A binder for this site on DsrH, a sulfur relay protein from Methanobacterium subterraneum, has to cover a hydrophobic patch of aliphatic, methionine and aromatic side chains while accommodating the charged groups around it. Every structure and effect described here is a prediction, and none comes from measurement.

Target sequence: MHIGLILTKSPSESGFKTFIDFAQLYISNNQISIYLVGNGIYGARKNYKNQDLETIFKNSRVHVYGNDLNARGIQDGQIKDGLTVFEHYDNLVMDIMENFDQVVSF

Starting binder, a 76-residue miniprotein: SDEKKEYIKALIESIELLAANVDLKNKSKKKKLKRAASDFIDFVENLFDDDDYDRGIEFLEAFYKRLEKEIKKIES

Computed backbone of the complex, before any changes:
Amino acid sequence: MHIGLILTKSPSESGFKTFIDFAQLYISNNQISIYLVGNGIYGARKNYKNQDLETIFKNSRVHVYGNDLNARGIQDGQIKDGLTVFEHYDNLVMDIMENFDQVVSF
Amino acid sequence: SDEKKEYIKALIESIELLAANVDLKNKSKKKKLKRAASDFIDFVENLFDDDDYDRGIEFLEAFYKRLEKEIKKIES
Repeated sequence: MHIGLILTKSPSESGFKTFIDFAQLYISNNQISIYLVGNGIYGARKNYKNQDLETIFKNSRVHVYGNDLNARGIQDGQIKDGLTVFEHYDNLVMDIMENFDQVVSF
Repeated sequence: SDEKKEYIKALIESIELLAANVDLKNKSKKKKLKRAASDFIDFVENLFDDDDYDRGIEFLEAFYKRLEKEIKKIES
């Protein structure tokens, strides 16, 4: 299956751990795409270190919403390598409607 | 604000109504669009936990426009 995971929570929020636990169950047997929006973009920061998250990101397609980075003063050089910054909300909407078999948000 | 919350409620209701009125001839596509609408509304409600109403409205409006397009494809 192609599973879309949408993360809106920062690493300090309980929803972040729920996201980690969920993603770990599915990355080995499914195609995973991750959208980091809202406070979820804090997981994309280079300075945030979490080995489980790194494993999840390496086995997933990861998108970070540029407007939410800009709203929080985070520049492209401050995010982890290998993540795609997207600028238009239609990217996520199109994936949800056309590409994802299941979508879970946190 | 209360005005934004009422607009959000109206947008959500419009999305749910539009998805519910999809042509029954293509039941598989109808089920997919209804699932997508439900999942999208759940996502936007998570944004509201952080009081990000303007972002949520932008996403809801984009989803509504896309849902209309997909329904036209089914009906044509």

The binder uses its second and third helices, laying Phe40, Phe43, Phe59 and Phe63 against a target surface that includes Ile6, Val37, Tyr89, Leu92, Val93, Ile96 and Met97. All substitutions are in the binder, and target residues are identified as such. Each variant is compared with the parent sequence, meaning the best design so far.

Asp39Val with Phe59Tyr is expected to give a weaker binder. In the parent sequence, Asp39 lies against target Val103 and Phe59 against target Tyr65 and Tyr89. The added hydroxyl may be costly to bury, but the variant cannot be placed reliably on the target, so the cause is uncertain.

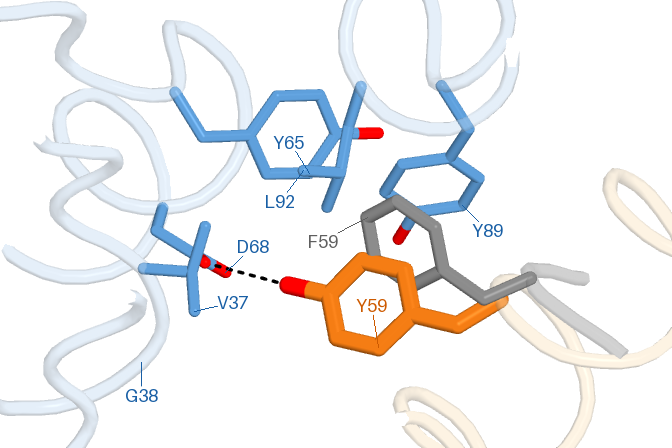
Phe59Tyr near target Tyr65, Asp68 and Tyr89, with the old side chain gray, the new one orange and target residues blue. Only one of the repeated predictions is pictured each time, with dashes for its possible hydrogen bonds; the description keeps to bonds found in a majority of the models.

With Arg35Lys, Asp39Ser, Glu58Asp and Leu67Ala, predicted affinity falls. Arg35 originally donates a hydrogen bond to the backbone of target Phe100, and Leu67 touches target Met97. Shorter side chains might lose that reach, although there is no dependable model of the complex to confirm it.

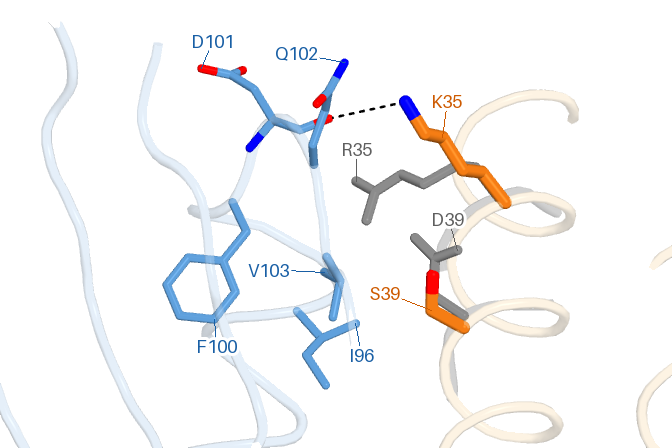
Arg35Lys and Asp39Ser beside target Phe100, Asp101 and Val103.

Pairing Phe59Tyr with Arg66Lys has a negative predicted effect. Arg66 stretches across target Val93, Met94 and Met97 and forms a salt bridge with target Glu98. Lysine keeps the charge but lacks the broad guanidinium group. The binding geometry is unresolved, and either substitution could be responsible.

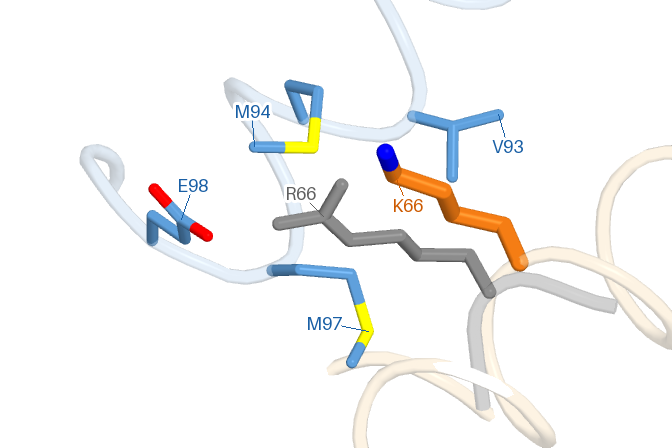
Arg66Lys with target Val93, Met94, Met97 and Glu98.

The variant carrying Asp39Met, Asp50Lys and Leu67Phe is inferior by the score. Asp50 hydrogen-bonds to target Asn39 and sits near the like charge of target Glu13. Lysine could relieve that repulsion only to meet another from target Lys9, though its actual contacts cannot be established.

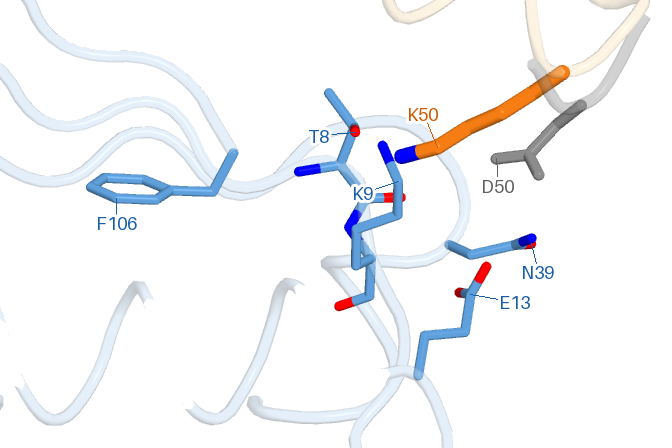
Asp50Lys, overlaid on the parent's pose, near target Lys9, Glu13 and Asn39.

The modelled interaction gets weaker with Arg35Tyr, Phe43Tyr, Leu47Gln and Leu67Ile. Phe43 nestles among target Ile6, Thr8, Val37 and Leu92, with Leu47 also against target Thr8. Polar groups may suit this largely nonpolar spot poorly, but no trustworthy pose emerges. The starting design remains the parent sequence.

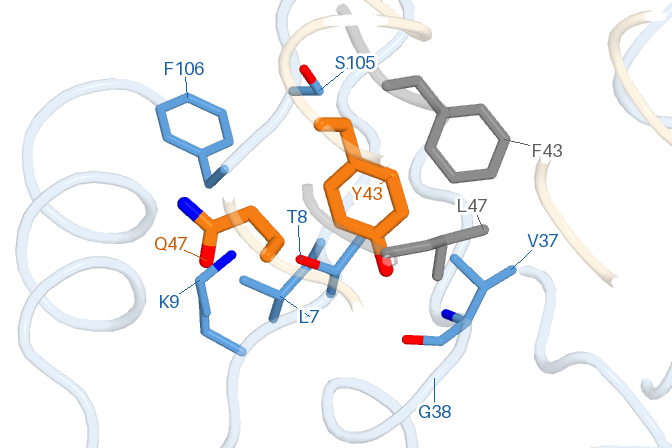
Phe43Tyr and Leu47Gln, superposed on the parent's pose, near target Thr8, Val37 and Ser105.

With Arg35Lys, Asn46Val, Arg55Asn and Glu58Asp, predicted affinity rises sharply, and this becomes the parent sequence. Asn55 replaces a salt bridge to target Asp68 with hydrogen bonds to target Asp68 and Tyr89, and rests against target Tyr65. Asp58 hydrogen-bonds to that same Tyr65, which glutamate only grazes. Val46 trades a hydrogen bond to target Ser105 for packing, while Lys35 loses arginine's backbone bond. Short polar groups plausibly fit the tyrosine pair better, but no substitution is tested alone.

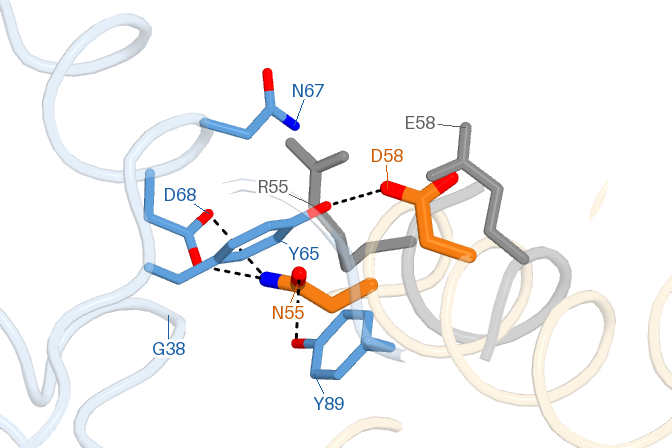
Arg55Asn and Glu58Asp with target Tyr65, Asp68 and Tyr89.

Asp50Tyr plus Asn55Arg is expected to make a much weaker binder. Tyr50 gains a hydrogen bond to target Glu13 but gives up aspartate's hydrogen bond to target Thr8 and salt bridge to target Lys9. Arg55 regains its salt bridge at the expense of asparagine's hydrogen bonds. Either exchange could account for the drop.

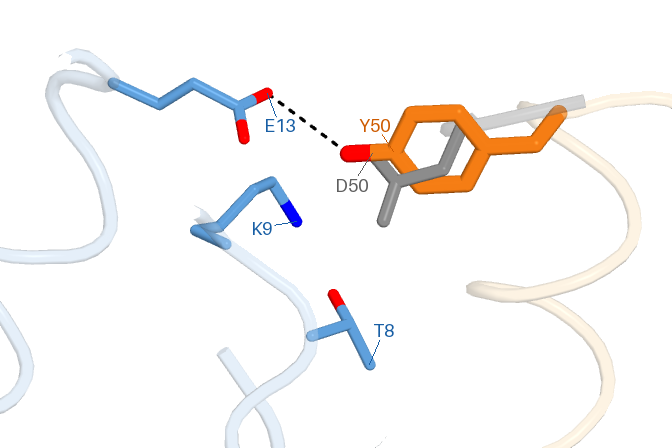
Asp50Tyr beside target Thr8, Lys9 and Glu13.

Ala37Val alone has a positive predicted effect and is kept. Neither side chain makes lasting contact with the target, and Asp58 even loses its hydrogen bond to target Tyr65, so the contacts do not explain the gain.

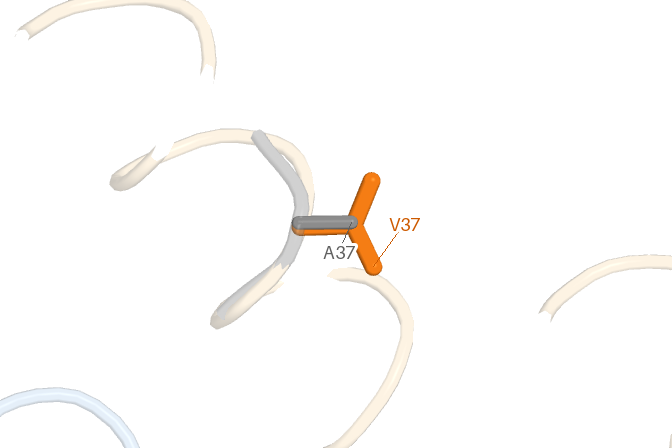
Ala37Val, with no target residue close enough to draw.

Lys27Pro with Asp52Glu is far inferior by the score, and the complex is no longer well defined. In the parent sequence, Lys27 does not engage the target and Asp52 lies near target Asp68. Proline lacks a backbone amide hydrogen and may disturb the second helix.

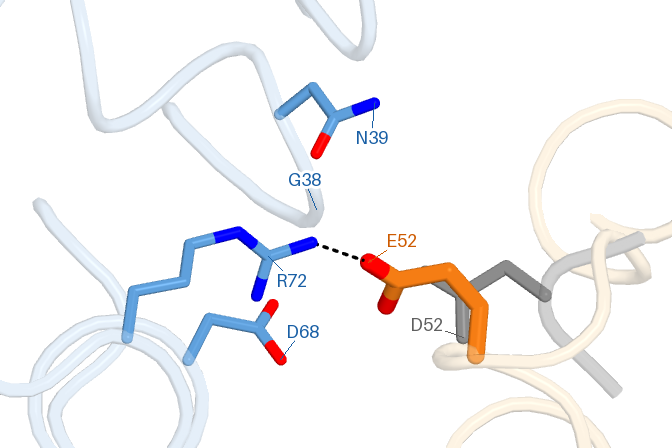
Asp52Glu near target Asn39, Asp68 and Arg72.

Combining Asp52Glu, Gly56Ala and Ile74Leu makes the modelled interaction stronger, and all three carry forward. The longer Glu52, still near target Asp68, reaches a salt bridge with target Arg72. Ala56 and Leu74 make no persistent target contact but may stabilize their helix. This result also points to proline as the likelier problem in the previous variant.

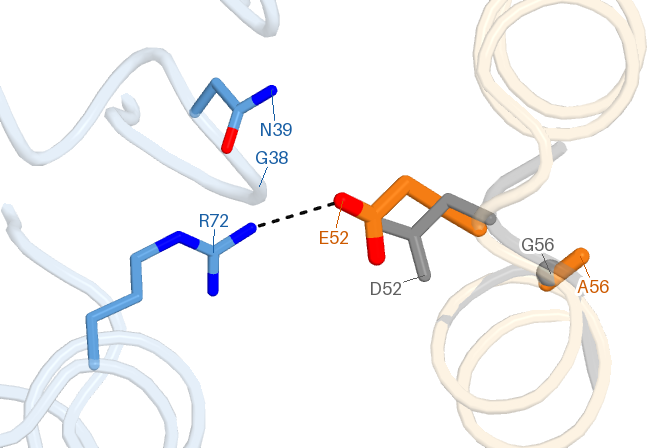
Asp52Glu and Gly56Ala with target Gly38, Asn39 and Arg72.

For Leu33Pro, Phe40Tyr, Glu52Gln and Asn55Gln, the predicted effect is strongly negative. Neutral Gln52 loses the bridge to target Arg72, and Tyr40 only brushes target Ile96 where phenylalanine covers target Val93, Ile96 and Met97. Gln55 keeps the hydrogen bonds but leaves target Tyr65. A proline within the second helix probably adds a structural cost.

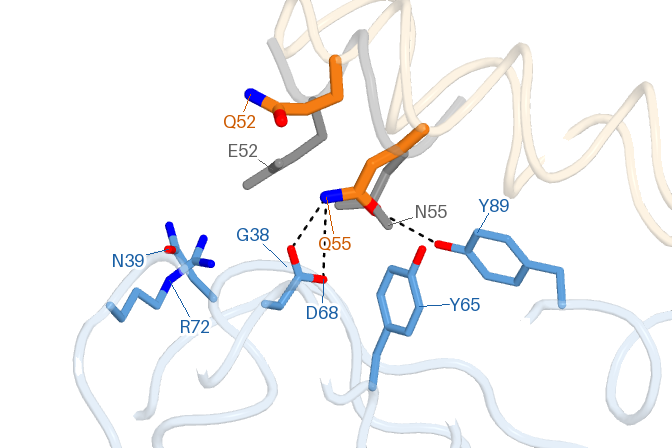
Asn55Gln and Glu52Gln near target Tyr65, Asp68, Arg72 and Tyr89.

Glu70Lys with Lys72Ala is superior by the score and becomes the parent sequence. The charge reversal at position 70 turns a repulsion from target Glu98 into a salt bridge. That is the likelier explanation, since position 72 stays off the interface, although the two are not separated.

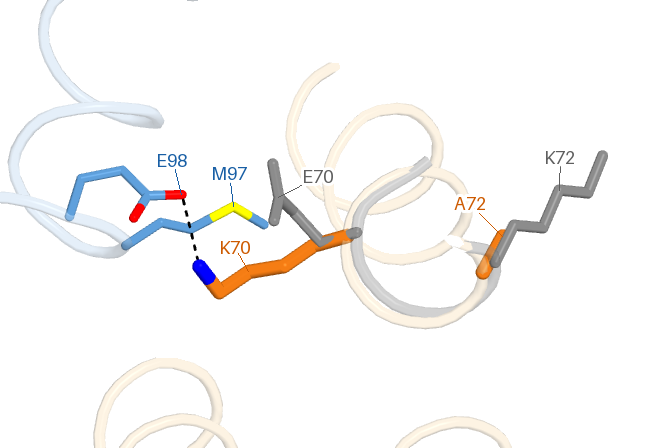
Glu70Lys and Lys72Ala with target Met97 and Glu98.

With Leu67Ala on its own, predicted affinity falls. Alanine scarcely reaches target Met97, which leucine covers, and Phe40 loses contact with target Ile96. New contacts at Ala36 and Phe43 apparently do not compensate in this background.

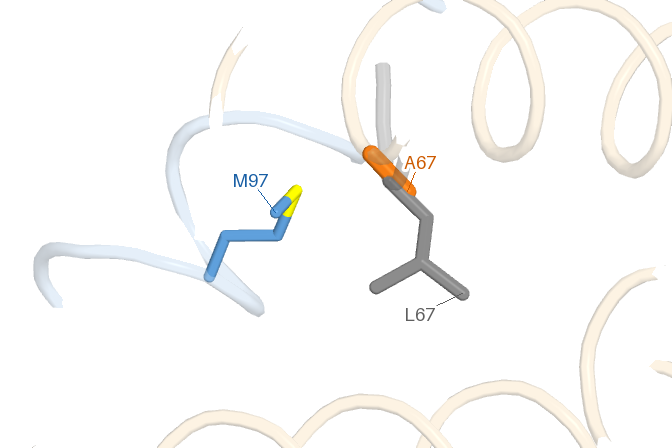
Leu67Ala beside target Met97.

Ala36Arg, Phe43Leu, Glu52Leu and Arg66Val together are expected to yield a weaker binder. Arg36 adds hydrogen bonds to the target backbone, but Leu43 no longer reaches target Leu92, and positions 52 and 66 lose salt bridges to target Arg72 and Asp90, respectively. These losses seem to outweigh the gain.

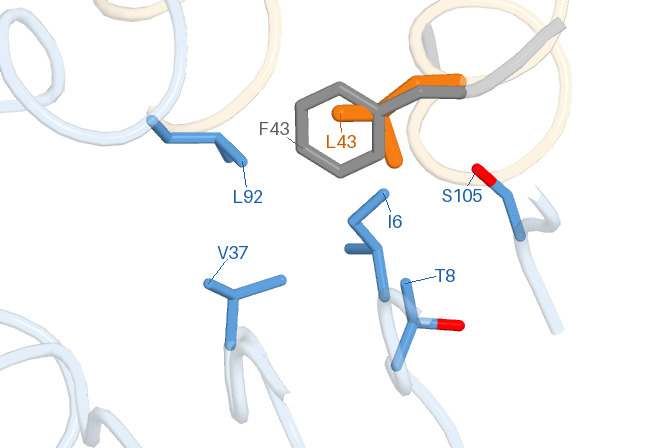
Phe43Leu among target Ile6, Val37, Leu92 and Ser105.

Under Leu47Gln and Leu67Ile, the modelled interaction gets much weaker. Position 47 is marginal to the interface either way, and Ile67 still meets target Met97. Ala36, Val46 and Asp58 lose contacts, but these hardly explain so large a drop. Altered packing within the binder is one possibility.

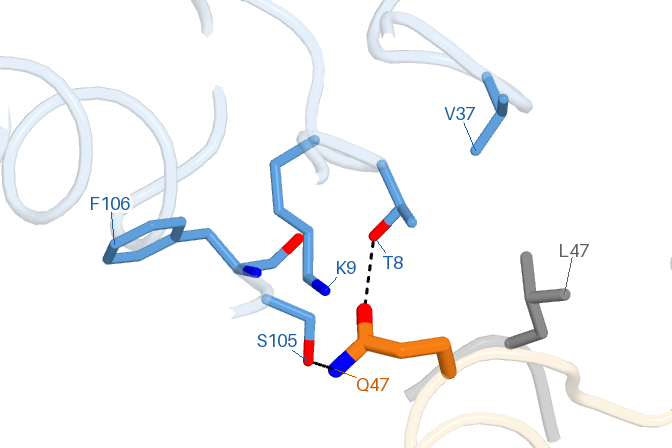
Leu47Gln near target Thr8, Lys9 and Val37.

When Phe40Ala accompanies Leu67Ala, predicted affinity rises, and both are kept. Ala40 leaves target Ile96 and Ala67 only skims target Met97. However, Ala36 now meets that methionine, and Phe43 gains target Val37 and Tyr89. Those gains also appear with Leu67Ala alone, so they cannot explain the reversal. The difference is Phe40Ala, which may let the helices settle more comfortably once position 67 is small.

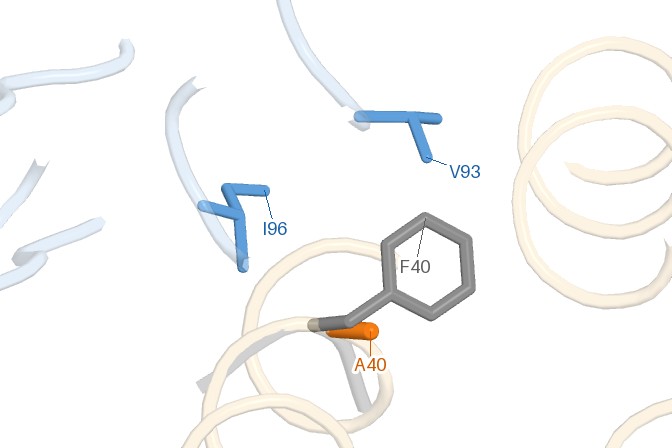
Phe40Ala with target Val93 and Ile96.

The predicted effect of Phe43Met, Asn55Val, Asp58Glu and Phe59Glu is strongly negative, with no reliable placement on the target. In the parent sequence, Phe59 lies against target Tyr89, Leu92, Val93 and Ile96, where a carboxylate would probably be costly to bury. The variant also removes the Phe43 ring and the hydrogen-bonding amide of Asn55.

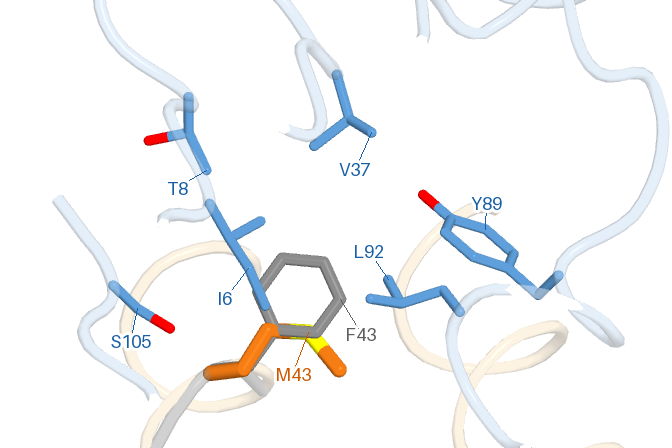
Phe43Met, overlaid on the parent's pose, among target Ile6, Val37, Tyr89 and Leu92.

The best design overall is the variant that adds Phe40Ala and Leu67Ala, and it is expected to be a much stronger binder than the start, with a confidently modelled interface. It also carries Arg35Lys, Ala37Val, Asn46Val, Asp52Glu, Arg55Asn, Gly56Ala, Glu58Asp, Glu70Lys, Lys72Ala and Ile74Leu.

Final sequence: SDEKKEYIKALIESIELLAANVDLKNKSKKKKLKKAVSDAIDFVEVLFDDDEYDNAIDFLEAFYKRAEKKIAKLES

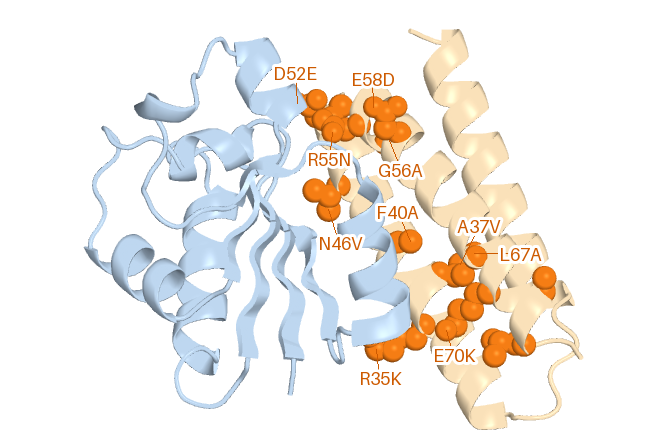
The final complex, with the target pale blue, the binder pale orange and side chains that differ from the start as orange spheres.

The predictions favor a binder with an aromatic center: Phe43 against target Ile6, Val37 and Leu92, and Phe59 and Phe63 along the target helix from Tyr89 to Met97. Ala36, Val46 and the long side chain of Arg66 extend that packing. More bulk is not always preferred, since alanine is favored at positions 40 and 67 together, though not at 67 alone.

Around the rim, the favored designs match charges, with Asp50 facing target Lys9, Glu52 facing target Arg72 and Lys70 facing target Glu98. They also place short polar side chains, Asn55 and Asp58, by target Tyr65 and Tyr89. Mostly on the evidence of combined substitutions, the predictions argue against prolines in the second helix, polar groups at positions 43, 47 and 59, and giving up the rim's salt bridges at positions 50 and 52.